# Side-chain replacements in a minibinder for an RNA-binding S4 domain-containing protein

Target, an RNA-binding S4 domain-containing protein: MSTRIDAWVWSVRLFKTRSAAAEACRAGHVKLNDATVKPAQAVSVGDTVRAWVNHREYVYEVTALVSKRVGAPVARQCYIDHSPPPPSKELLSSIPQRDRGAGRPTKKERRETDRLRGRA

Starting binder: MKFSKKDKEELENILSDIADDIFQEAYKEIKKKFGDSKEAIDLLDDVQDAVDERIFREVKRLQ

All structures and effects described here were predicted by a model, and none was measured in the laboratory.

## 1. Tyr27Gln

Replacing Tyr27, in the binder's first helix, with glutamine produced a large increase in predicted affinity. The tyrosine had made no lasting contact with the target, whereas glutamine hydrogen-bonded to the backbone of target Ser2. Elsewhere, binder Glu53 gained a salt bridge to target Arg26, and binder Glu12 and Phe56 came to lie against target Ser19 and Arg18, respectively. Exchanging a rigid ring for a slender, flexible chain may have let the whole binder settle better. This variant became the reference.

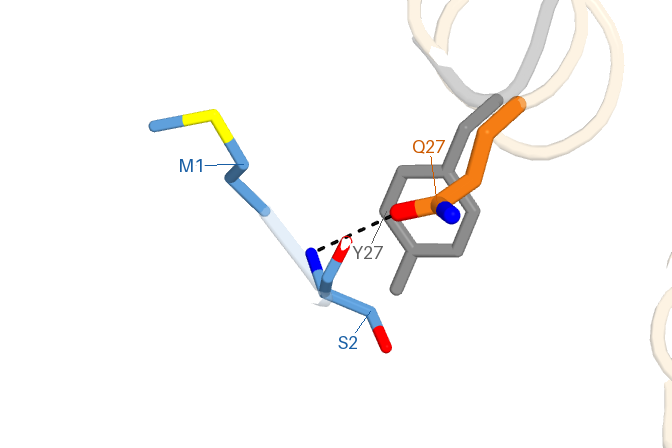
Tyr27Gln beside target Met1 and Ser2, with the old side chain in gray, the new one in orange and target residues in blue. These views use one predicted model apiece and draw its polar contacts as dashes; some don't hold up in repeat predictions, and the text doesn't count them.

## 2. Glu12Pro

With Glu12Pro, predicted affinity fell steeply. In the reference, this first-helix glutamate rested against target Thr17 and Ser19 and hydrogen-bonded to both the backbone and side chain of Ser19. The model could not place the variant reliably. Proline cannot form those side-chain bonds and also lacks the backbone NH that a helix needs, so either loss could have been responsible.

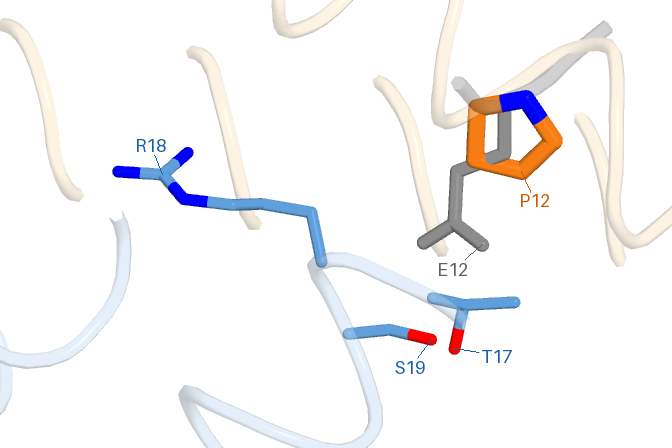
Glu12Pro laid onto the reference pose, with target Thr17, Arg18 and Ser19.

## 3. Glu53Asp

Glu53Asp, in the second helix, was predicted to weaken binding greatly. Glutamate had formed a salt bridge with target Arg26, and no dependable arrangement of the complex emerged with aspartate. The charge was unchanged, which suggested that the shorter reach of aspartate, or its poorer suitability for a helix, was the cause.

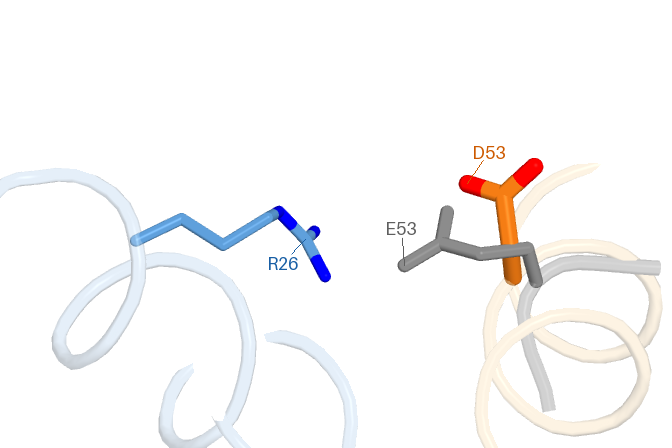
Glu53Asp superimposed on the reference pose, near target Arg26.

## 4. Gln24Asp

The modelled interaction became much weaker with Gln24Asp. From the first helix, glutamine had hydrogen-bonded to the backbone of target Ser2, while the variant's position on the target was uncertain. Aspartate is shorter and can only accept hydrogen bonds, so it was probably a poor substitute for an amide that can also donate them.

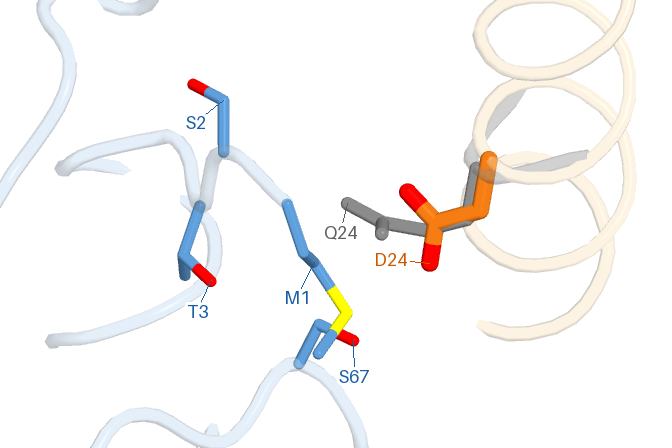
Gln24Asp laid onto the reference pose, with target Met1, Ser2, Thr3 and Ser67.

## 5. Phe56Lys

Predicted affinity decreased when Phe56, in the second helix, became lysine. The ring had lain against target Arg18 and Ser19. Lysine kept the Ser19 contact and formed a salt bridge with target Glu23, but no longer covered Arg18, which binder Asp52 now leaned against. Binder Glu12 also lost its close fit with target Ser19, and binder Gln24 its bond to target Ser2. The new ion pair apparently did not repay the loss of a flat aromatic surface, a natural partner for arginine.

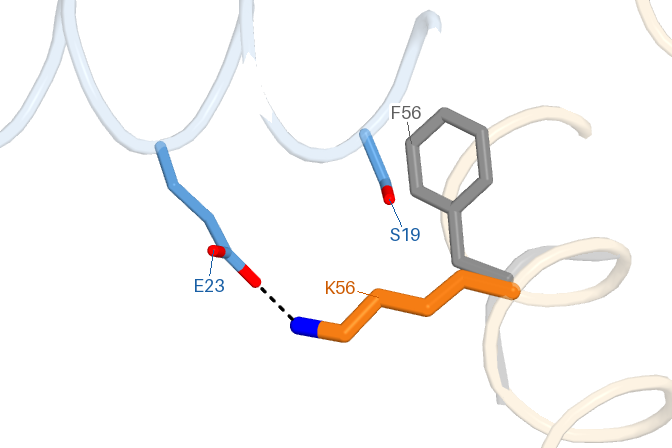
Phe56Lys with target Ser19 and Glu23, the earlier binder laid onto the new pose.

## 6. Phe56Ile

The Phe56Ile variant was far less likely to bind, by the model. No trustworthy pose was found, so it was unclear what became of the ring's contacts with target Arg18 and Ser19. Isoleucine is hydrophobic but shorter and branched near the backbone, which suggested that this site depended on shape and reach as well as nonpolar character.

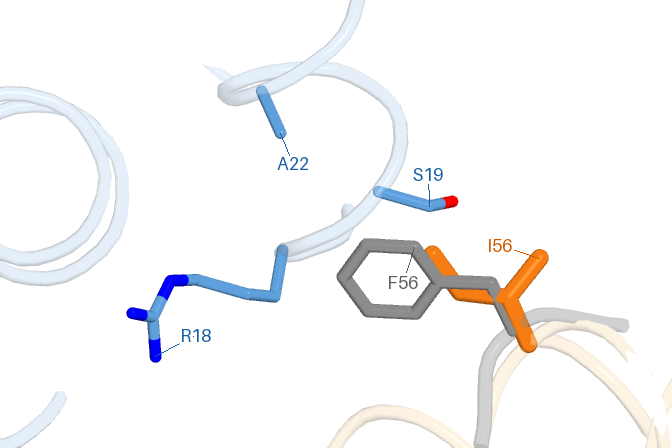
Phe56Ile beside target Arg18, Ser19 and Ala22.

## 7. Glu9Gly

Glu9Gly lowered predicted affinity sharply. Glutamate, early in the first helix, had rested against target Thr17, and glycine hardly reached that residue. Removing the side chain gave up contact surface, and the flexibility of glycine may also have loosened the helix.

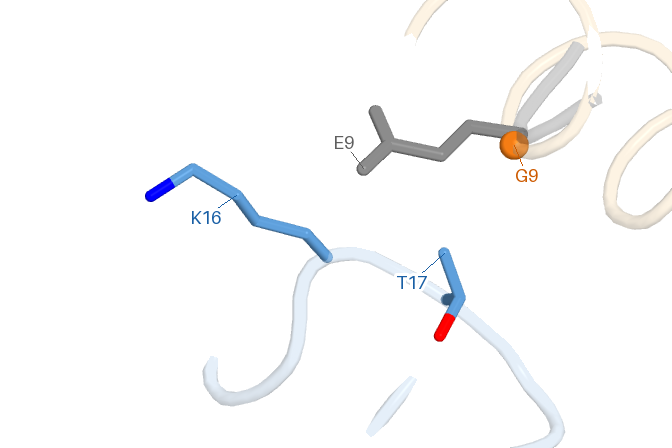
Glu9Gly next to target Lys16 and Thr17.

## 8. Asp17Asn

Asp17Asn left predicted affinity essentially unchanged. This first-helix aspartate had formed a salt bridge with target Lys68. Asparagine gave that up, but touched target Trp10 and hydrogen-bonded to the backbone of target Arg69. The exchange appeared roughly even, implying that a negative charge was dispensable here. The replacement was not retained.

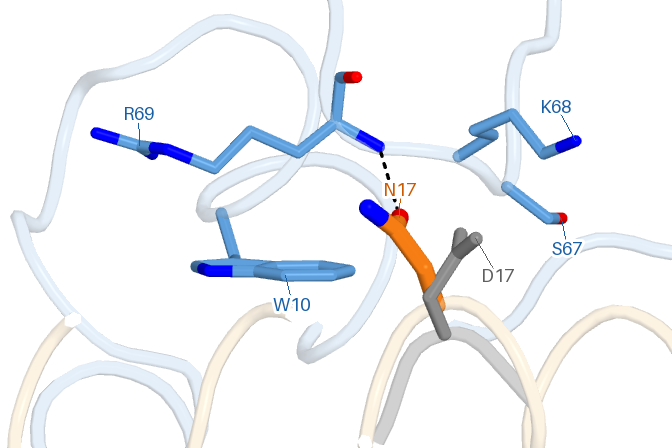
Asp17Asn among target Trp10, Ser67, Lys68 and Arg69.

## 9. Asp17Gln

With Asp17Gln, predicted affinity rose substantially. In place of the salt bridge to target Lys68, glutamine lay against target Trp10 and Lys68 and hydrogen-bonded to the backbone of both Ser67 and Arg69 in the same target loop. Asparagine had offered the same amide on a shorter stem, so the extra methylene probably allowed it to engage the loop at two points. Glutamine also suits a helix better. This variant, carrying Asp17Gln+Tyr27Gln, became the reference.

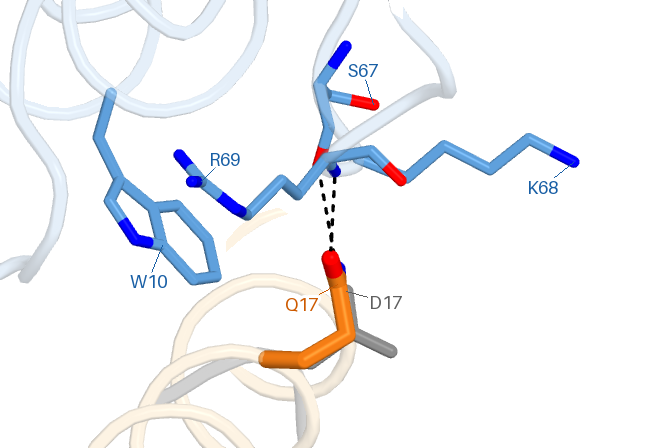
Asp17Gln among target Trp10, Ser67, Lys68 and Arg69.

## 10. Lys28Glu

The modelled interaction was about as strong after Lys28Glu as before. Lysine, late in the first helix, had lain against target Met1, which glutamate only grazed. Since even a charge reversal was tolerated, this contact seemed to contribute little. The reference kept its lysine.

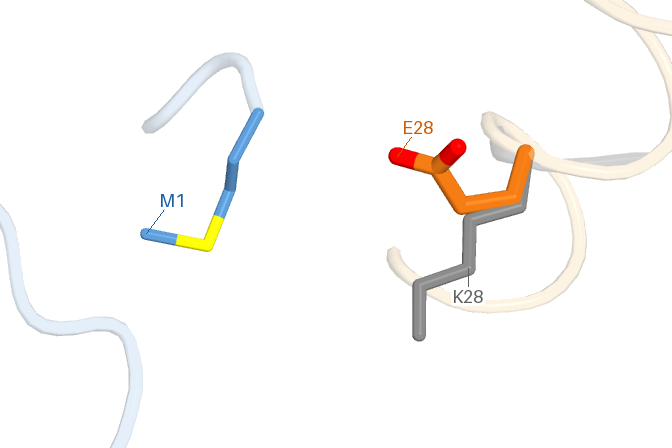
Lys28Glu near target Met1.

## 11. Glu9Lys

Glu9Lys was predicted to weaken binding severely. Whereas glutamate had sat against target Thr17, the lysine variant could not be docked with any certainty. Thr17 lies between Lys16 and Arg18 in the target sequence, so a positive charge may have been repelled. Together with the glycine result, this suggested that the position benefited from an acidic side chain, although no salt bridge had been seen there.

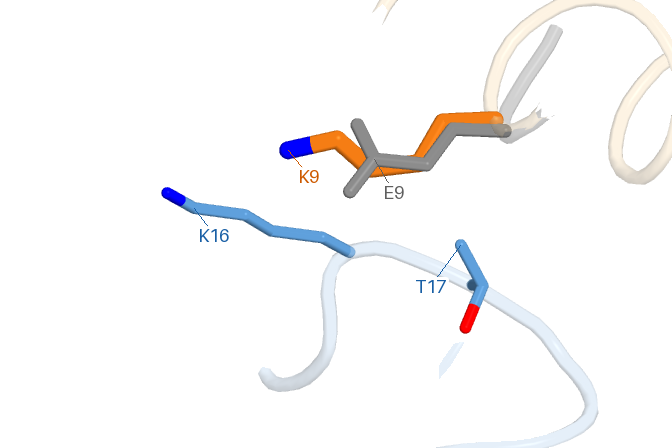
Glu9Lys next to target Lys16 and Thr17.

## 12. Gln48Glu

Predicted affinity fell markedly with Gln48Glu. This second-helix glutamine had rested against target Arg4, and glutamate preserved that contact while adding salt bridges to target Arg4 and Arg18. These contacts did not explain the outcome. One possibility was that another carboxylate crowded binder Asp49 and Asp52, which were already close to the negatively charged target Asp6.

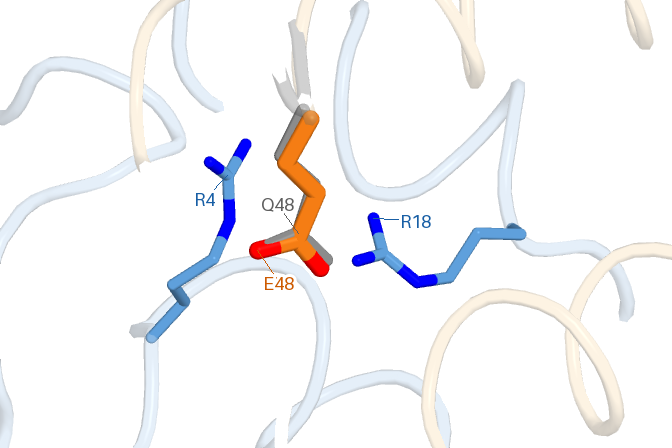
Gln48Glu with target Arg4 and Arg18.

## 13. Gln27Met

Gln27Met made no appreciable difference to predicted affinity. Glutamine had nestled against target Ser2 and hydrogen-bonded to its backbone. Methionine merely brushed Ser2, and binder Gln24 lost contact with target Met1. The hydrogen bond therefore seemed unnecessary, and the earlier gain at this position may have come mainly from exchanging tyrosine for a flexible chain. Glutamine stayed in the reference.

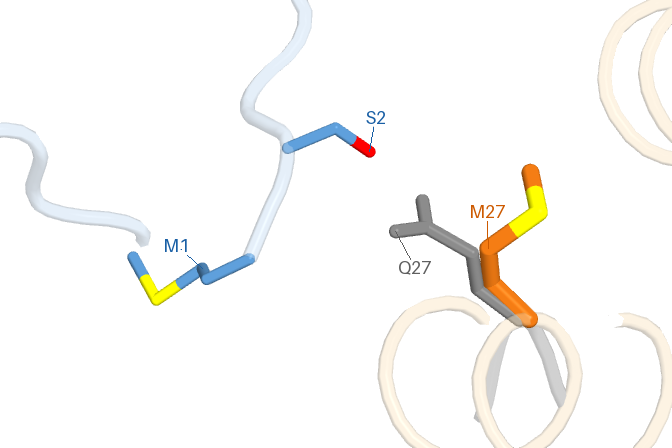
Gln27Met beside target Met1 and Ser2.

## 14. Gln17Trp

Gln17Trp left the binder much less likely to bind, by the model. Glutamine had fitted against target Trp10 and Lys68 while bonding to the backbone of target Ser67 and Arg69. The tryptophan variant found no well-defined placement. Its indole was probably too bulky for this space and could not reproduce the two hydrogen bonds of the amide.

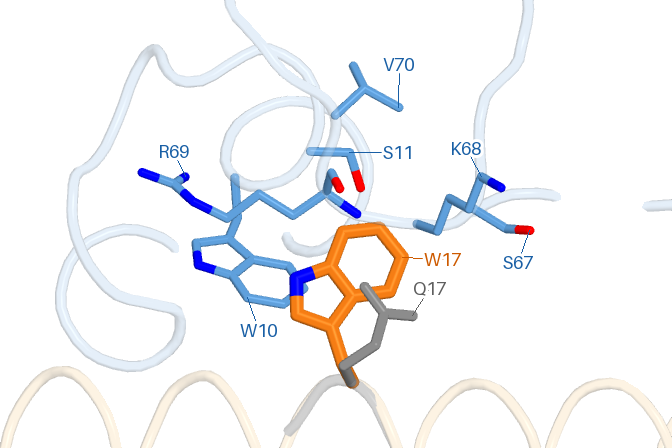
Gln17Trp laid onto the reference pose, with target Trp10, Ser11, Ser67, Lys68, Arg69 and Val70.

## 15. Lys28Leu

Predicted affinity held roughly steady with Lys28Leu. The contact between lysine and target Met1 disappeared, and leucine found no consistent partner on the target. Basic, acidic and nonpolar side chains had thus performed alike, as expected of a position at the rim of an interface. The reference was unchanged.

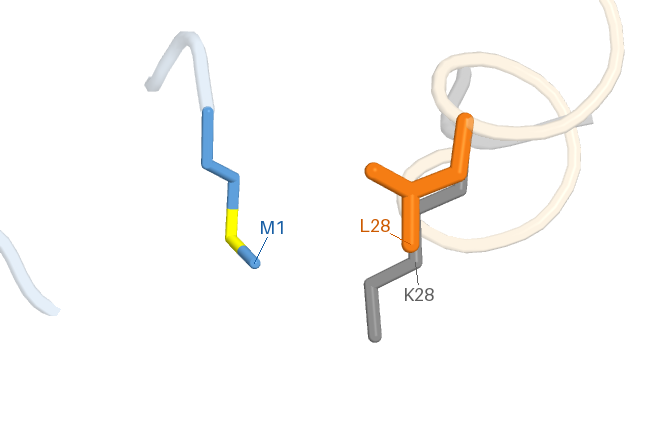
Lys28Leu near target Met1.

## 16. Asp20Tyr

Asp20Tyr, in the first helix, caused a large decrease in predicted affinity. Aspartate had formed a salt bridge with target Arg18, whereas tyrosine leaned against target Ala7 and Ser67. Binder Gln24 lost its contacts with target Ser2 and Ser67, binder Glu12 shifted its close contact from target Ser19 to Thr17, and binder Asp45 gained a salt bridge to target Arg4. The ring thus appeared both to remove a useful charge pair and to disturb the seating of the helix.

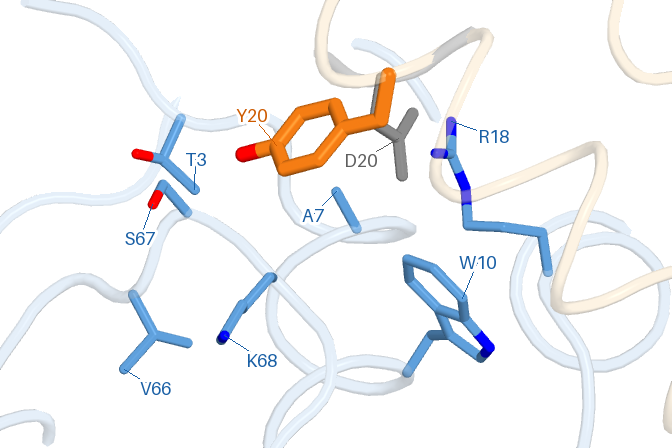
Asp20Tyr with target Thr3, Ala7, Trp10, Arg18, Val66, Ser67 and Lys68.

## 17. Phe56Ile

When Phe56Ile was introduced into the reference containing Gln17, the modelled interaction again became much weaker. Phenylalanine had spanned target Arg18, Ser19 and Ala22, but isoleucine reached only Ser19. Binder Glu12 also traded its close contact with target Ser19 for one with Thr17. Both lysine and isoleucine had failed to cover Arg18, supporting the inference that the broad ring mattered.

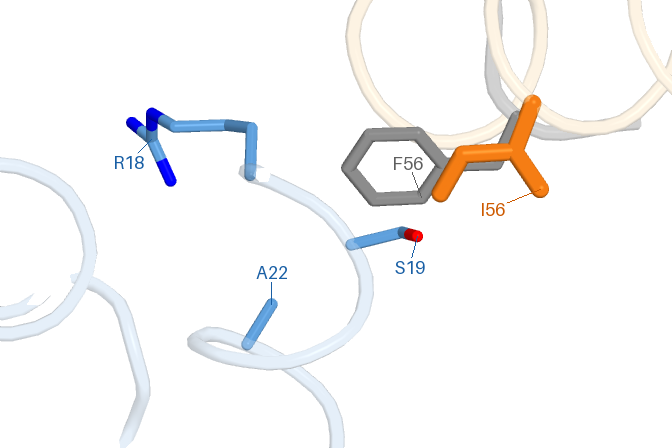
Phe56Ile in the Gln17-containing binder, beside target Arg18, Ser19 and Ala22.

## The resulting design and what the predictions favored

The best design was variant 9, Asp17Gln+Tyr27Gln. Its predicted affinity was far higher than that of the starting binder, and its interface was modelled with confidence.

Final binder: MKFSKKDKEELENILSQIADDIFQEAQKEIKKKFGDSKEAIDLLDDVQDAVDERIFREVKRLQ

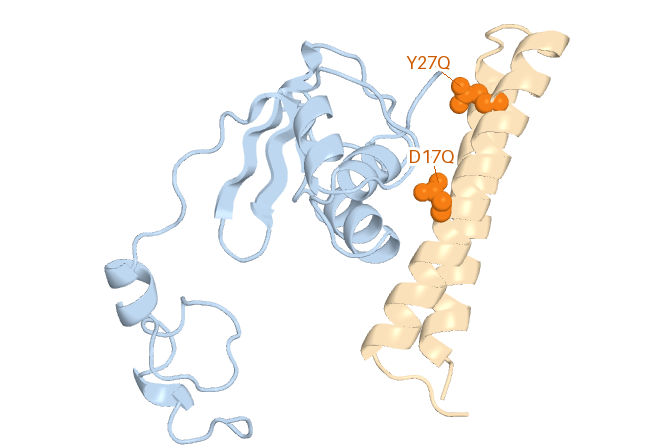
The final complex, with the target in pale blue, the binder in pale orange and the side chains that differ from the start as orange spheres.

The predictions favored a largely polar binder that surrounded target Arg18 with an aromatic ring, at binder position 56, and carboxylates, at binder Asp20 and Asp52. Binder position 17 did best with glutamine, long enough to bond twice to the backbone of the target's Ser67–Arg69 loop yet slim enough to fit beside target Trp10. Binder Glu9 and Glu12 were preferred facing target Thr17 and Ser19, and neutral glutamines at binder positions 24 and 48 facing target Ser2 and Arg4. Glutamate was also preferred to aspartate at binder position 53, although its salt bridge was absent from the final model.

Binder position 27 favored a flexible chain, glutamine or methionine, over tyrosine, while position 28 accepted everything tried. Binder Asn13, Ser16, Asp45, Asp49 and Asp52 contacted the target but were never varied, so their importance remained unknown.

The predictions argued against bulky rings at binder positions 17, 20 and 27, proline or glycine in the contacting stretch of the first helix, a positive charge at 9, and shortening to aspartate at 24 or 53. They also cautioned against counting salt bridges as gains in themselves, since the variants that added them at binder positions 48 and 56 were both predicted to bind more weakly.